A binder for this site on the bacterial polymerase beta nucleotidyltransferase domain-containing protein faces three kinds of chemistry at once. Helices expose hydrophobic side chains, a strand offers backbone groups for hydrogen bonding, and nearby loops carry both acidic and basic residues. Covering the greasy surface is favorable, but any polar group buried along with it needs a partner to replace water.

Target sequence: MKRFSAEKEKISPEIMEDLEKIKSILCHYGATKIILYGSLVRGDYKADSDIDMCYEGLPDENYFRAMAECIMNTRKRVSILDFESIKGYLKQRISKEGKLLYEHK

Starting nanobody (VHH): EVQLVESGGGLVQPGGSLRLSCAASRFTISDANMYWVRQAPGKGLEWVSEISYDSDTIKYPDSVKGRFTISRDNAKNTLYLQMNSLRPEDTAVYYCAAIDPVPNPDGNYRNYLYRGQGTLVTVSS

Co-folded model of the target and the binder:
């Protein structure tokens, strides 16, 4: 899976600020992987587009705290899913077309 | 555009009560897990209460258990927090928050995160 590049994807500073906050929060609470998908990585996002992302490895006991901090620290409408909960064709598309925001070694 | 608008904050003496409201527009709270979170001046976020979409799960941290009651009125699309026996350490900006699963045609969903602007509660003699 290729790494996310803000410059290549022509991402606004506002979106980048939200992405960095979400990354910092999810990593702090134990996420091992964060993947961007949807319009942000297809290059067809608009001012009213959502930020679509998923994670791996976030411990269940940290879930609510992690989500609360993400909610409080972001300005754009964001969808955050557990990658394990994603099914079917969308899961295949994310695996093929998704961009890594973060991966723990 | 989705909005969550908190109201009911203010200045209250220790031992007093307040009822916070969170009016939602452009999304339906009956489908969402709803939360109250707070942030005291100069401190981190503290989760205060949770109510599941079906109201079967209601949770509180020990710091507010027995004093605070979360509830929802789905007909009014409004979330509430009844705060009793207030203490100075309850002073904070209180935020309504939601995790809203929106189904897609392909059988997956988007798990949207929303919050309001907050309402200030000050508990002081």
């Amino acid at each position: 899976m290729k790494r996310f590049s803000a410059e290549k994807e022509k991402i606004s500073p506002e979106i980048m600020e939200d992405l960095e906050k979400i990354k910092s929060i999810l990593c702090h609470y134990g996420a091992t992987k964060i993947i961007l998908y949807g319009s942000l990585v297809r290059g067809d996002y608009k001012a009213d587009s959502d930020i679509d992302m998923c994670y791996e490895g976030l411990p269940d006991e940290n879930y609510f705290r992690a989500m609360a901090e993400c909610i409080m620290n972001t300005r754009k409408r964001v969808s955050i899913l557990d990658f394990e909960s994603i099914k079917g064709y969308l899961k295949q598309r994310i695996s093929k077309e998704g961009k890594l925001l973060y991966e723990h070694k | 555009e989705v909005q969550l608008v908190e109201s009911g904050g203010g200045l209250v003496q220790p031992g007093g009560s307040l009822r916070l409201s969170c009016a939602a527009s452009r999304f339906t709270i009956s489908d969402a897990n709803m939360y109250w979170v707070r942030q005291a001046p100069g401190k981190g976020l503290e989760w205060v209460s949770e109510i599941s979409y079906d109201s079967d799960t209601i949770k509180y941290p020990d710091s507010v258990k027995g004093r605070f009651t979360i509830s929802r009125d789905n007909a009014k699309n409004t979330l509430y927090l009844q705060m009793n026996s207030l203490r100075p350490e309850d002073t904070a900006v209180y935020y309504c928050a939601a995790i809203d699963p929106v189904p897609n045609p392909d059988g997956n969903y988007r798990n949207y995160l929303y919050r309001g602007q907050g309402t200030l509660v000050t508990v002081s003699s």

All structures here, and the effects of all substitutions, are inferred from computation rather than measured. Residues are numbered sequentially along each chain, not by an antibody scheme.

In the starting model, binder Y35 in CDR1 rests on target F64, and framework residues V37, L45, Y95 and R115 surround target M72. CDR3 follows the target strand, where binder N111 and L113 form backbone hydrogen bonds with target I80 and V78. Each design is made from, and compared with, the best sequence so far, called the template.

## Design 1: I99Y+N111Y

I99Y+N111Y is expected to reduce affinity. In the template, binder I99 lies against target Y63 and M67, while binder N111 hydrogen bonds to target S79 and I80 and touches L81. The variant cannot be placed reliably, so its contacts are unknown. Two aromatic rings may be too bulky for this space between helix and strand.

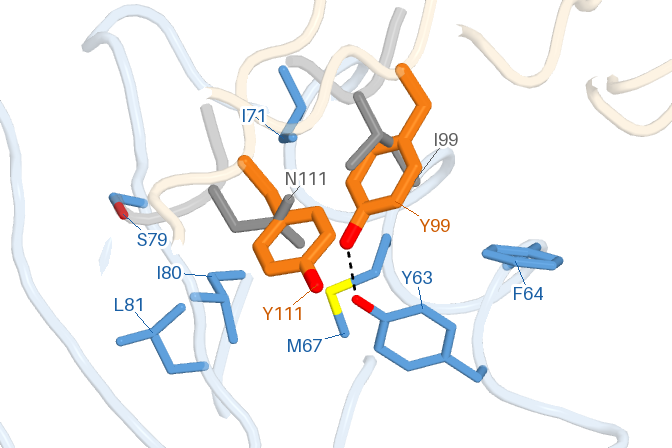
N111Y and I99Y near target Y63, M67 and I80, with old side chains in gray, new ones in orange and target residues in blue. Dashes in these pictures mark polar contacts in a single prediction; the text goes by what most predictions agree on, which may be fewer bonds.

## Design 2: Y35V+N111H+Y114K

Predicted affinity also falls with Y35V+N111H+Y114K. The substitutions remove the binder rings that meet target F64 and R77, and put a larger side chain at the strand pairing. No dependable pose emerges, and any of the three could be responsible.

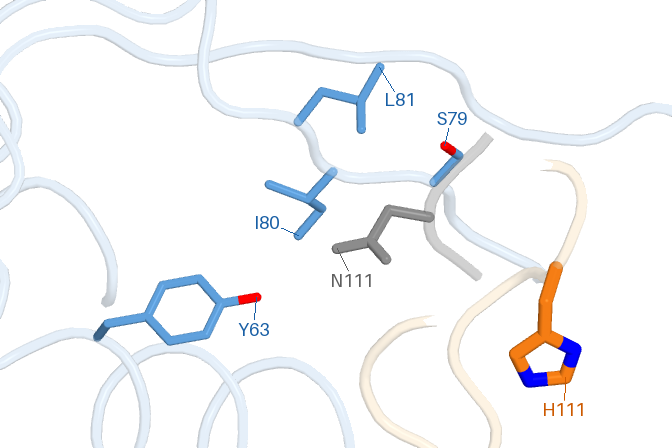
N111H, laid onto the template's pose, beside target Y63, S79, I80 and L81.

## Design 3: R110D+N111K+Y112I

R110D+N111K+Y112I is expected to reduce affinity sharply. Binder R110 forms salt bridges with target D50 and D52, and binder Y112 hydrogen bonds to D50 while covering target R77 and S79. The new binding geometry is uncertain. An aspartate facing two acids could be repelled, but its effect cannot be separated from those of its altered neighbors.

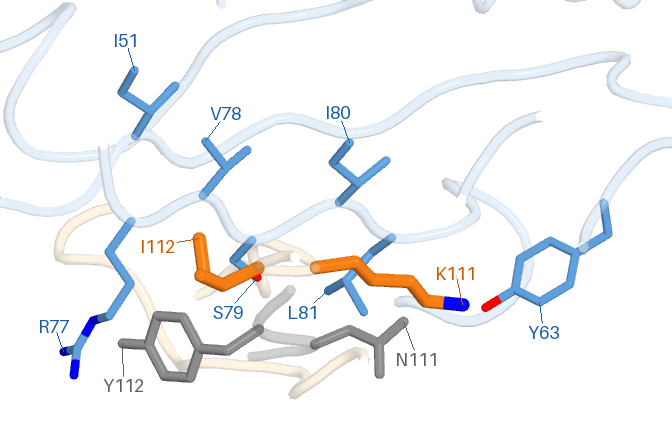
N111K and Y112I, laid onto the template's pose, along target R77 to L81.

## Design 4: Y53H

Y53H leaves expected affinity essentially unchanged, and the starting sequence remains the template. Neither tyrosine nor histidine at this CDR2 position keeps a consistent contact with the target, which plausibly explains the indifference.

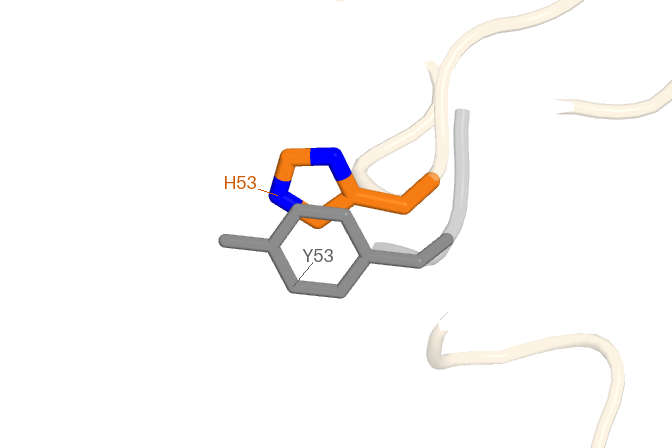
Y53H, with no target residue close enough to be drawn.

## Design 5: Y112N

Little change in affinity is predicted for Y112N, which is not kept. The smaller asparagine gives up the contacts with target D50, R77 and S79 and only grazes I71. The pose also shifts: binder A97 and I99 pick up target F64, while binder L45, Y95 and A97 lose target E69, M72 and I71, respectively. The new packing may offset the losses, so a neutral outcome need not mean an unchanged interface.

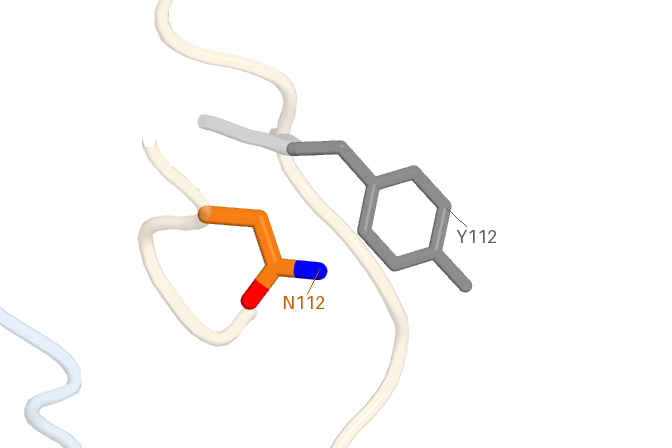
Y112N, with the old binder laid onto the new pose and no target residue near enough to be drawn.

## Design 6: T28S+R110Q+Y112F

T28S+R110Q+Y112F is expected to leave affinity about level, and the template stands. Binder position 28 has no steady contact with either side chain. Binder Q110 trades two salt bridges for a hydrogen bond to target D52, and binder F112 keeps the ring's packing but loses its hydrogen bond to target D50. The lost interactions seem dispensable here, perhaps because water competes well for such polar groups.

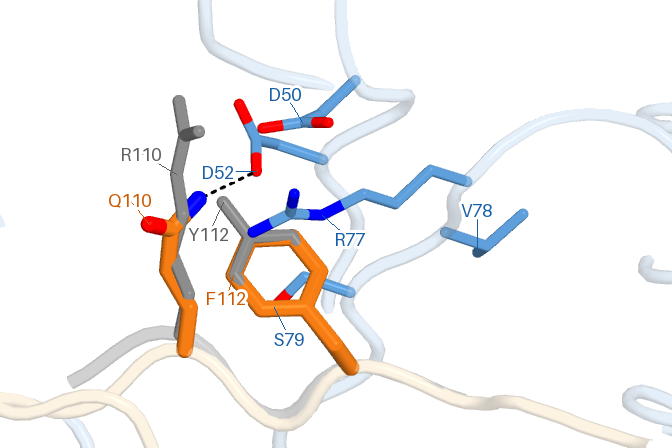
Y112F and R110Q beside target D50, D52, R77 and S79.

## Design 7: I99E

I99E is expected to enhance affinity and enters the template. Glutamate at this CDR3 position preserves isoleucine's packing against target Y63 and M67 and adds a hydrogen bond to Y63. Its methylene groups can lie on the helix while its carboxylate meets the tyrosine hydroxyl, a likely source of the gain.

The improvement comes despite lost packing of binder L45 and Y114 on target E69 and R77, and a lost hydrogen bond from binder R115 to the target I71 backbone.

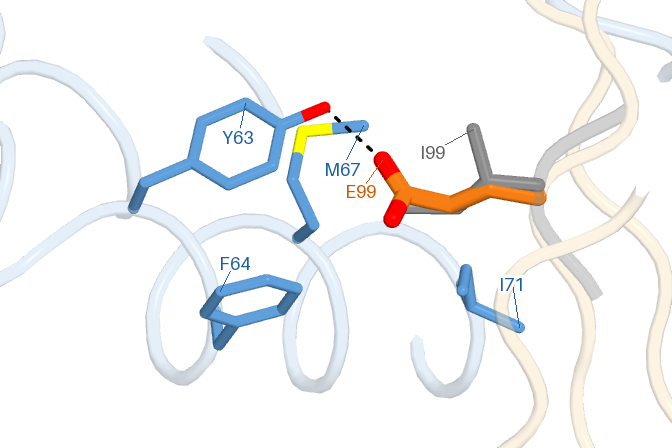
I99E among target Y63, F64, M67 and I71.

## Design 8: N33Y+N111W

A large drop in affinity is predicted for N33Y+N111W. Binder N33 only brushes target F64, but in this template binder N111 hydrogen bonds to target Y63 as well as S79 and I80. Tryptophan probably fits that compact polar network poorly, although the variant has no trustworthy pose and N33Y may contribute.

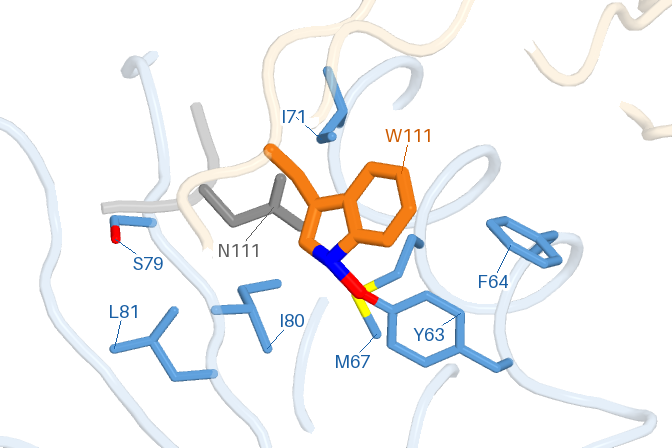
N111W near target Y63, S79, I80 and L81.

## Design 9: E99I+R110E

E99I+R110E is expected to reduce affinity greatly, and the complex is too uncertain to read. The first substitution undoes the gain at target Y63. The second replaces the arginine bridging target D50 and D52 with another acid. Since the loss appears larger than the earlier gain from I99E, charge repulsion plausibly adds to it.

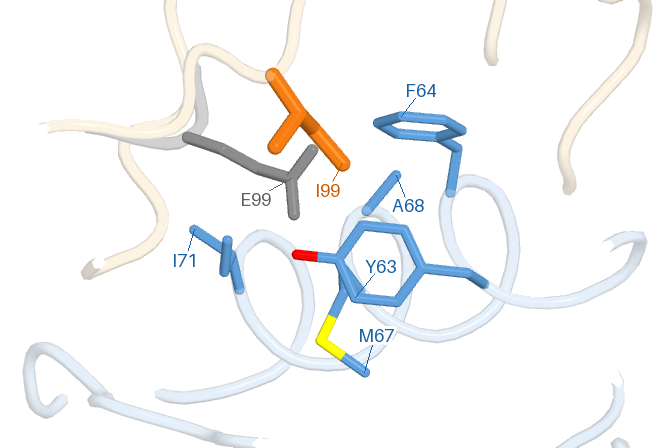
E99I beside target Y63, F64, M67 and I71.

## Design 10: Y35I+E99A+N111L

With Y35I+E99A+N111L, modelled affinity falls steeply. The binder loses the ring lying on target F64 and I71, the carboxylate bonded to target Y63, and the amide beside the target strand. All three replacements are aliphatic and cannot form side-chain hydrogen bonds. No reliable pose is found, and the loss cannot be assigned to one position.

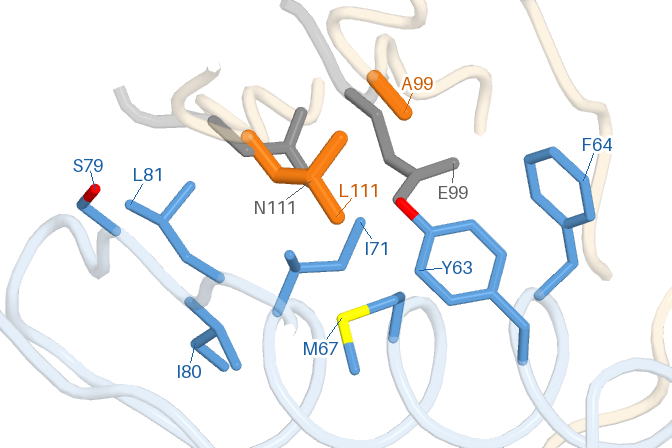
N111L and E99A near target Y63, M67 and I80.

## Design 11: D106A+Y112F

D106A+Y112F is expected to reduce affinity substantially, leaving the binder's placement unresolved. Binder D106 makes only glancing contact with target L90, and Y112F removes the hydroxyl that bonds to target D50. Y112F was tolerated in design 6, so D106A or the different sequence background may matter. The contacts do not explain so large a loss.

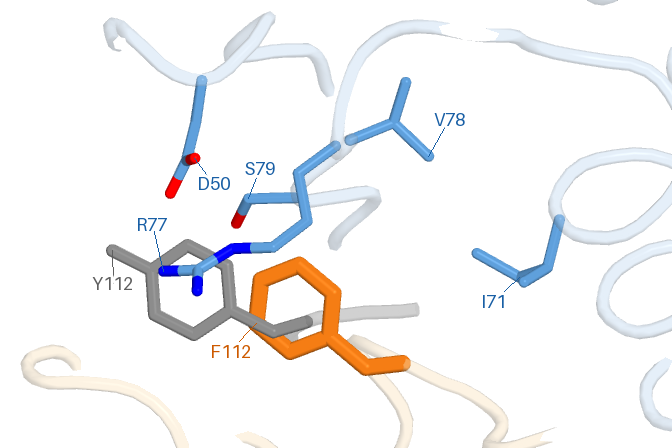
Y112F beside target D50, R77 and S79.

## Design 12: Y109E

Y109E lowers predicted affinity. Both side chains at this CDR3 position merely skim target L81. Elsewhere, binder Y114 regains packing on target R77, and binder R115 loses its hydrogen bond to the target M72 backbone. These small changes give no clear explanation, though a charge may be unwelcome near the target's leucines.

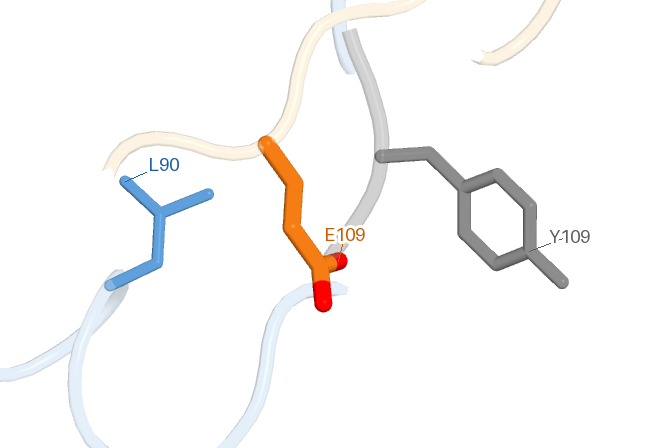
Y109E near target L90.

## Design 13: A32S+R110S

A32S+R110S is expected to enhance affinity greatly, and both substitutions join I99E in the template. Binder position 32 has no lasting target contact before or after. Binder S110 gives up the salt bridges to target D50 and D52 and scarcely reaches S79. Meanwhile, target R77 gains a hydrogen bond from binder Y112 and packing from binder Y114.

A salt bridge must repay the cost of stripping water from its charges and immobilizing a long side chain. Serine may avoid that cost without the repulsion an acid would bring, although A32S could share the credit.

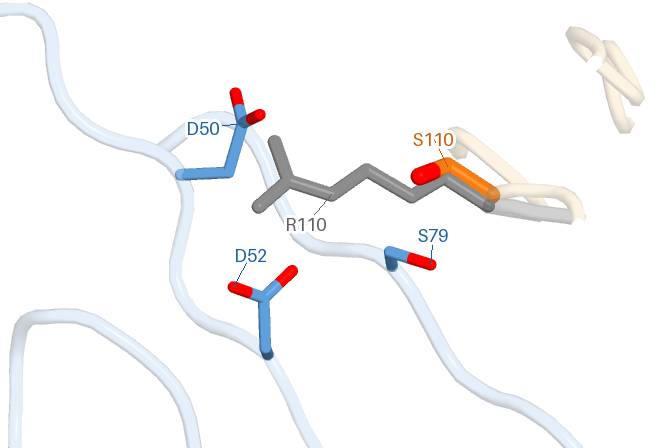
R110S beside target D50, D52 and S79.

## Design 14: Y53H+D56S+N108T

Predicted affinity rises with Y53H+D56S+N108T, and all three are carried forward. Neither CDR2 position steadily engages the target. In CDR3, N108 hydrogen bonds to the target K87 backbone and touches L90, whereas threonine packs against target Y89 and L90. Binder Y109 now takes over the K87 bond and settles on target I86 and L90, while binder Y112 loses its hydrogen bond to target R77.

Better coverage of this hydrophobic patch is a reasonable explanation, but N108T is not tested alone.

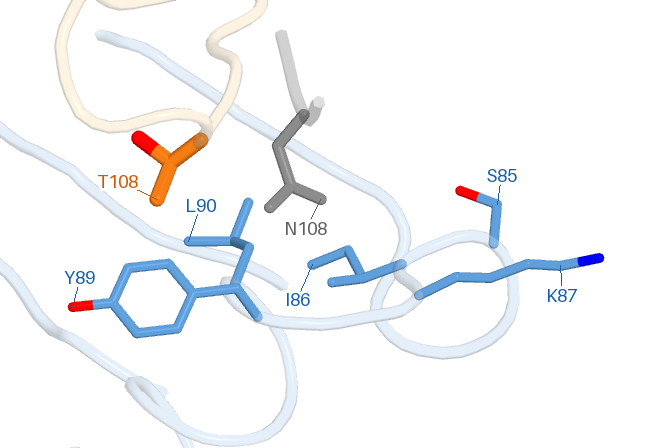
N108T beside target I86, K87, Y89 and L90.

## Design 15: Y35I+I51P+N111S

Y35I+I51P+N111S is expected to reduce affinity severely. Binder Y35 covers target F64, A68 and I71, but isoleucine hardly reaches A68. Binder S111 keeps the backbone pairing with target I80 and bonds to Y63, yet loses S79, L81 and the additional bond to I80. Binder position 51 still only grazes target F64, though proline could distort CDR2.

The changes spread: binder S52 leaves target F64, and binder T108 slides from target Y89 and L90 to I86. New contacts, including a salt bridge from binder E50 to target R65, apparently do not compensate.

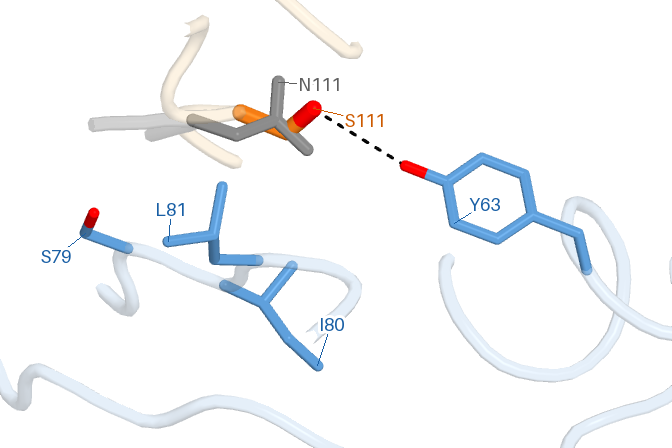
N111S beside target Y63, S79, I80 and L81.

## Design 16: T108N+Y109V+Y112I

Much weaker binding is predicted for T108N+Y109V+Y112I. Binder N108 keeps target L90 but loses Y89. Binder V109 retains only a faint touch on target L81, giving up I86, L90 and the K87 backbone bond. Binder I112 holds target R77 but not D50 or S79, and binder Y114 loses its hydrogen bond to R77. Contact thins all along CDR3, so the cost may be shared.

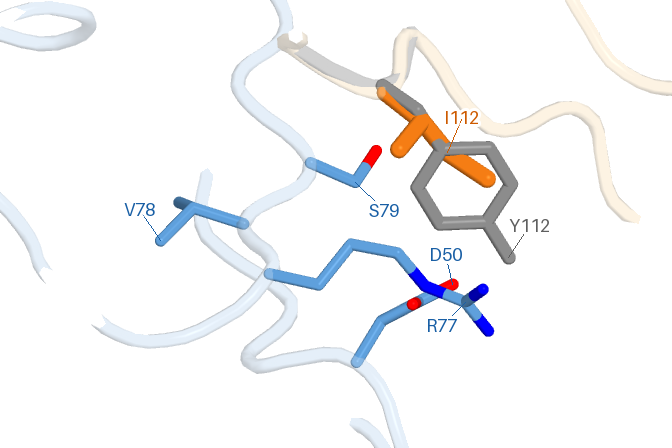
Y112I beside target D50, R77, V78 and S79.

## Design 17: Y109L+Y114R

Y109L+Y114R is expected to reduce affinity strongly, and no credible pose is obtained. Leucine remains hydrophobic but lacks the reach and hydroxyl of binder Y109, which spans target L81, I86 and L90 and bonds to the K87 backbone. Y114R puts a positive charge where tyrosine engages target R77. Either change could be costly.

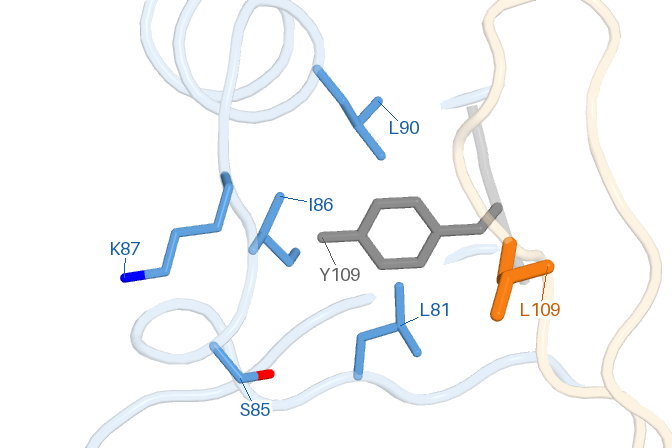
Y109L near target L81, I86, K87 and L90.

## What this target wants from a binder

The best overall is design 14, which carries A32S+Y53H+D56S+I99E+N108T+R110S. Its interface is confidently modelled, and its expected affinity is far above that of the start.

Final sequence: EVQLVESGGGLVQPGGSLRLSCAASRFTISDSNMYWVRQAPGKGLEWVSEISHDSSTIKYPDSVKGRFTISRDNAKNTLYLQMNSLRPEDTAVYYCAAEDPVPNPDGTYSNYLYRGQGTLVTVSS

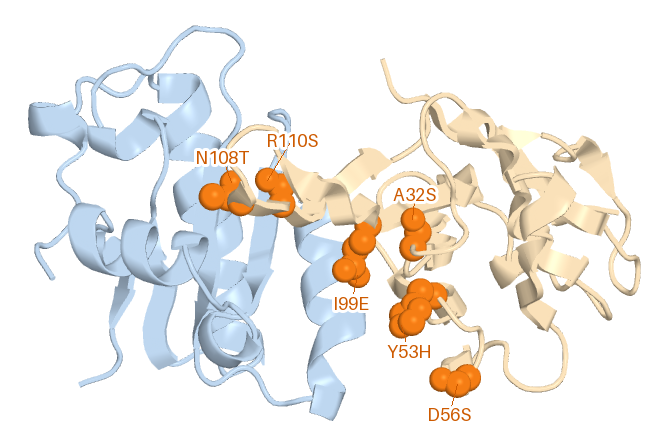
The final complex, with the target in pale blue, the binder in pale orange and side chains that differ from the start as orange spheres.

The predictions favor a CDR3 that pairs with the target strand through binder N111 and L113. Every design replacing N111 fares worse, although none changes it alone. On the helix, they favor an aromatic binder Y35 over target F64, A68 and I71, and a glutamate at binder 99 to hydrogen bond with target Y63, the only gain traced to a single substitution. The framework packing around target M72 is retained, but its residues are never varied.

At the hydrophobic patch around target L90, the preferred binder residues are threonine at 108 and tyrosine at 109. Binder Y112 and Y114 lie against target R77, with position 112 tolerating change in some backgrounds. Opposite target D50 and D52, the best model has a small, neutral serine at binder 110 despite the opportunity for salt bridges.

The predictions argue against acids at binder 109 or 110, aliphatic replacements for Y35 or Y109, positive charges at 114, and disturbance of N111. Most of these warnings come from combined substitutions, so they are less certain for any one position.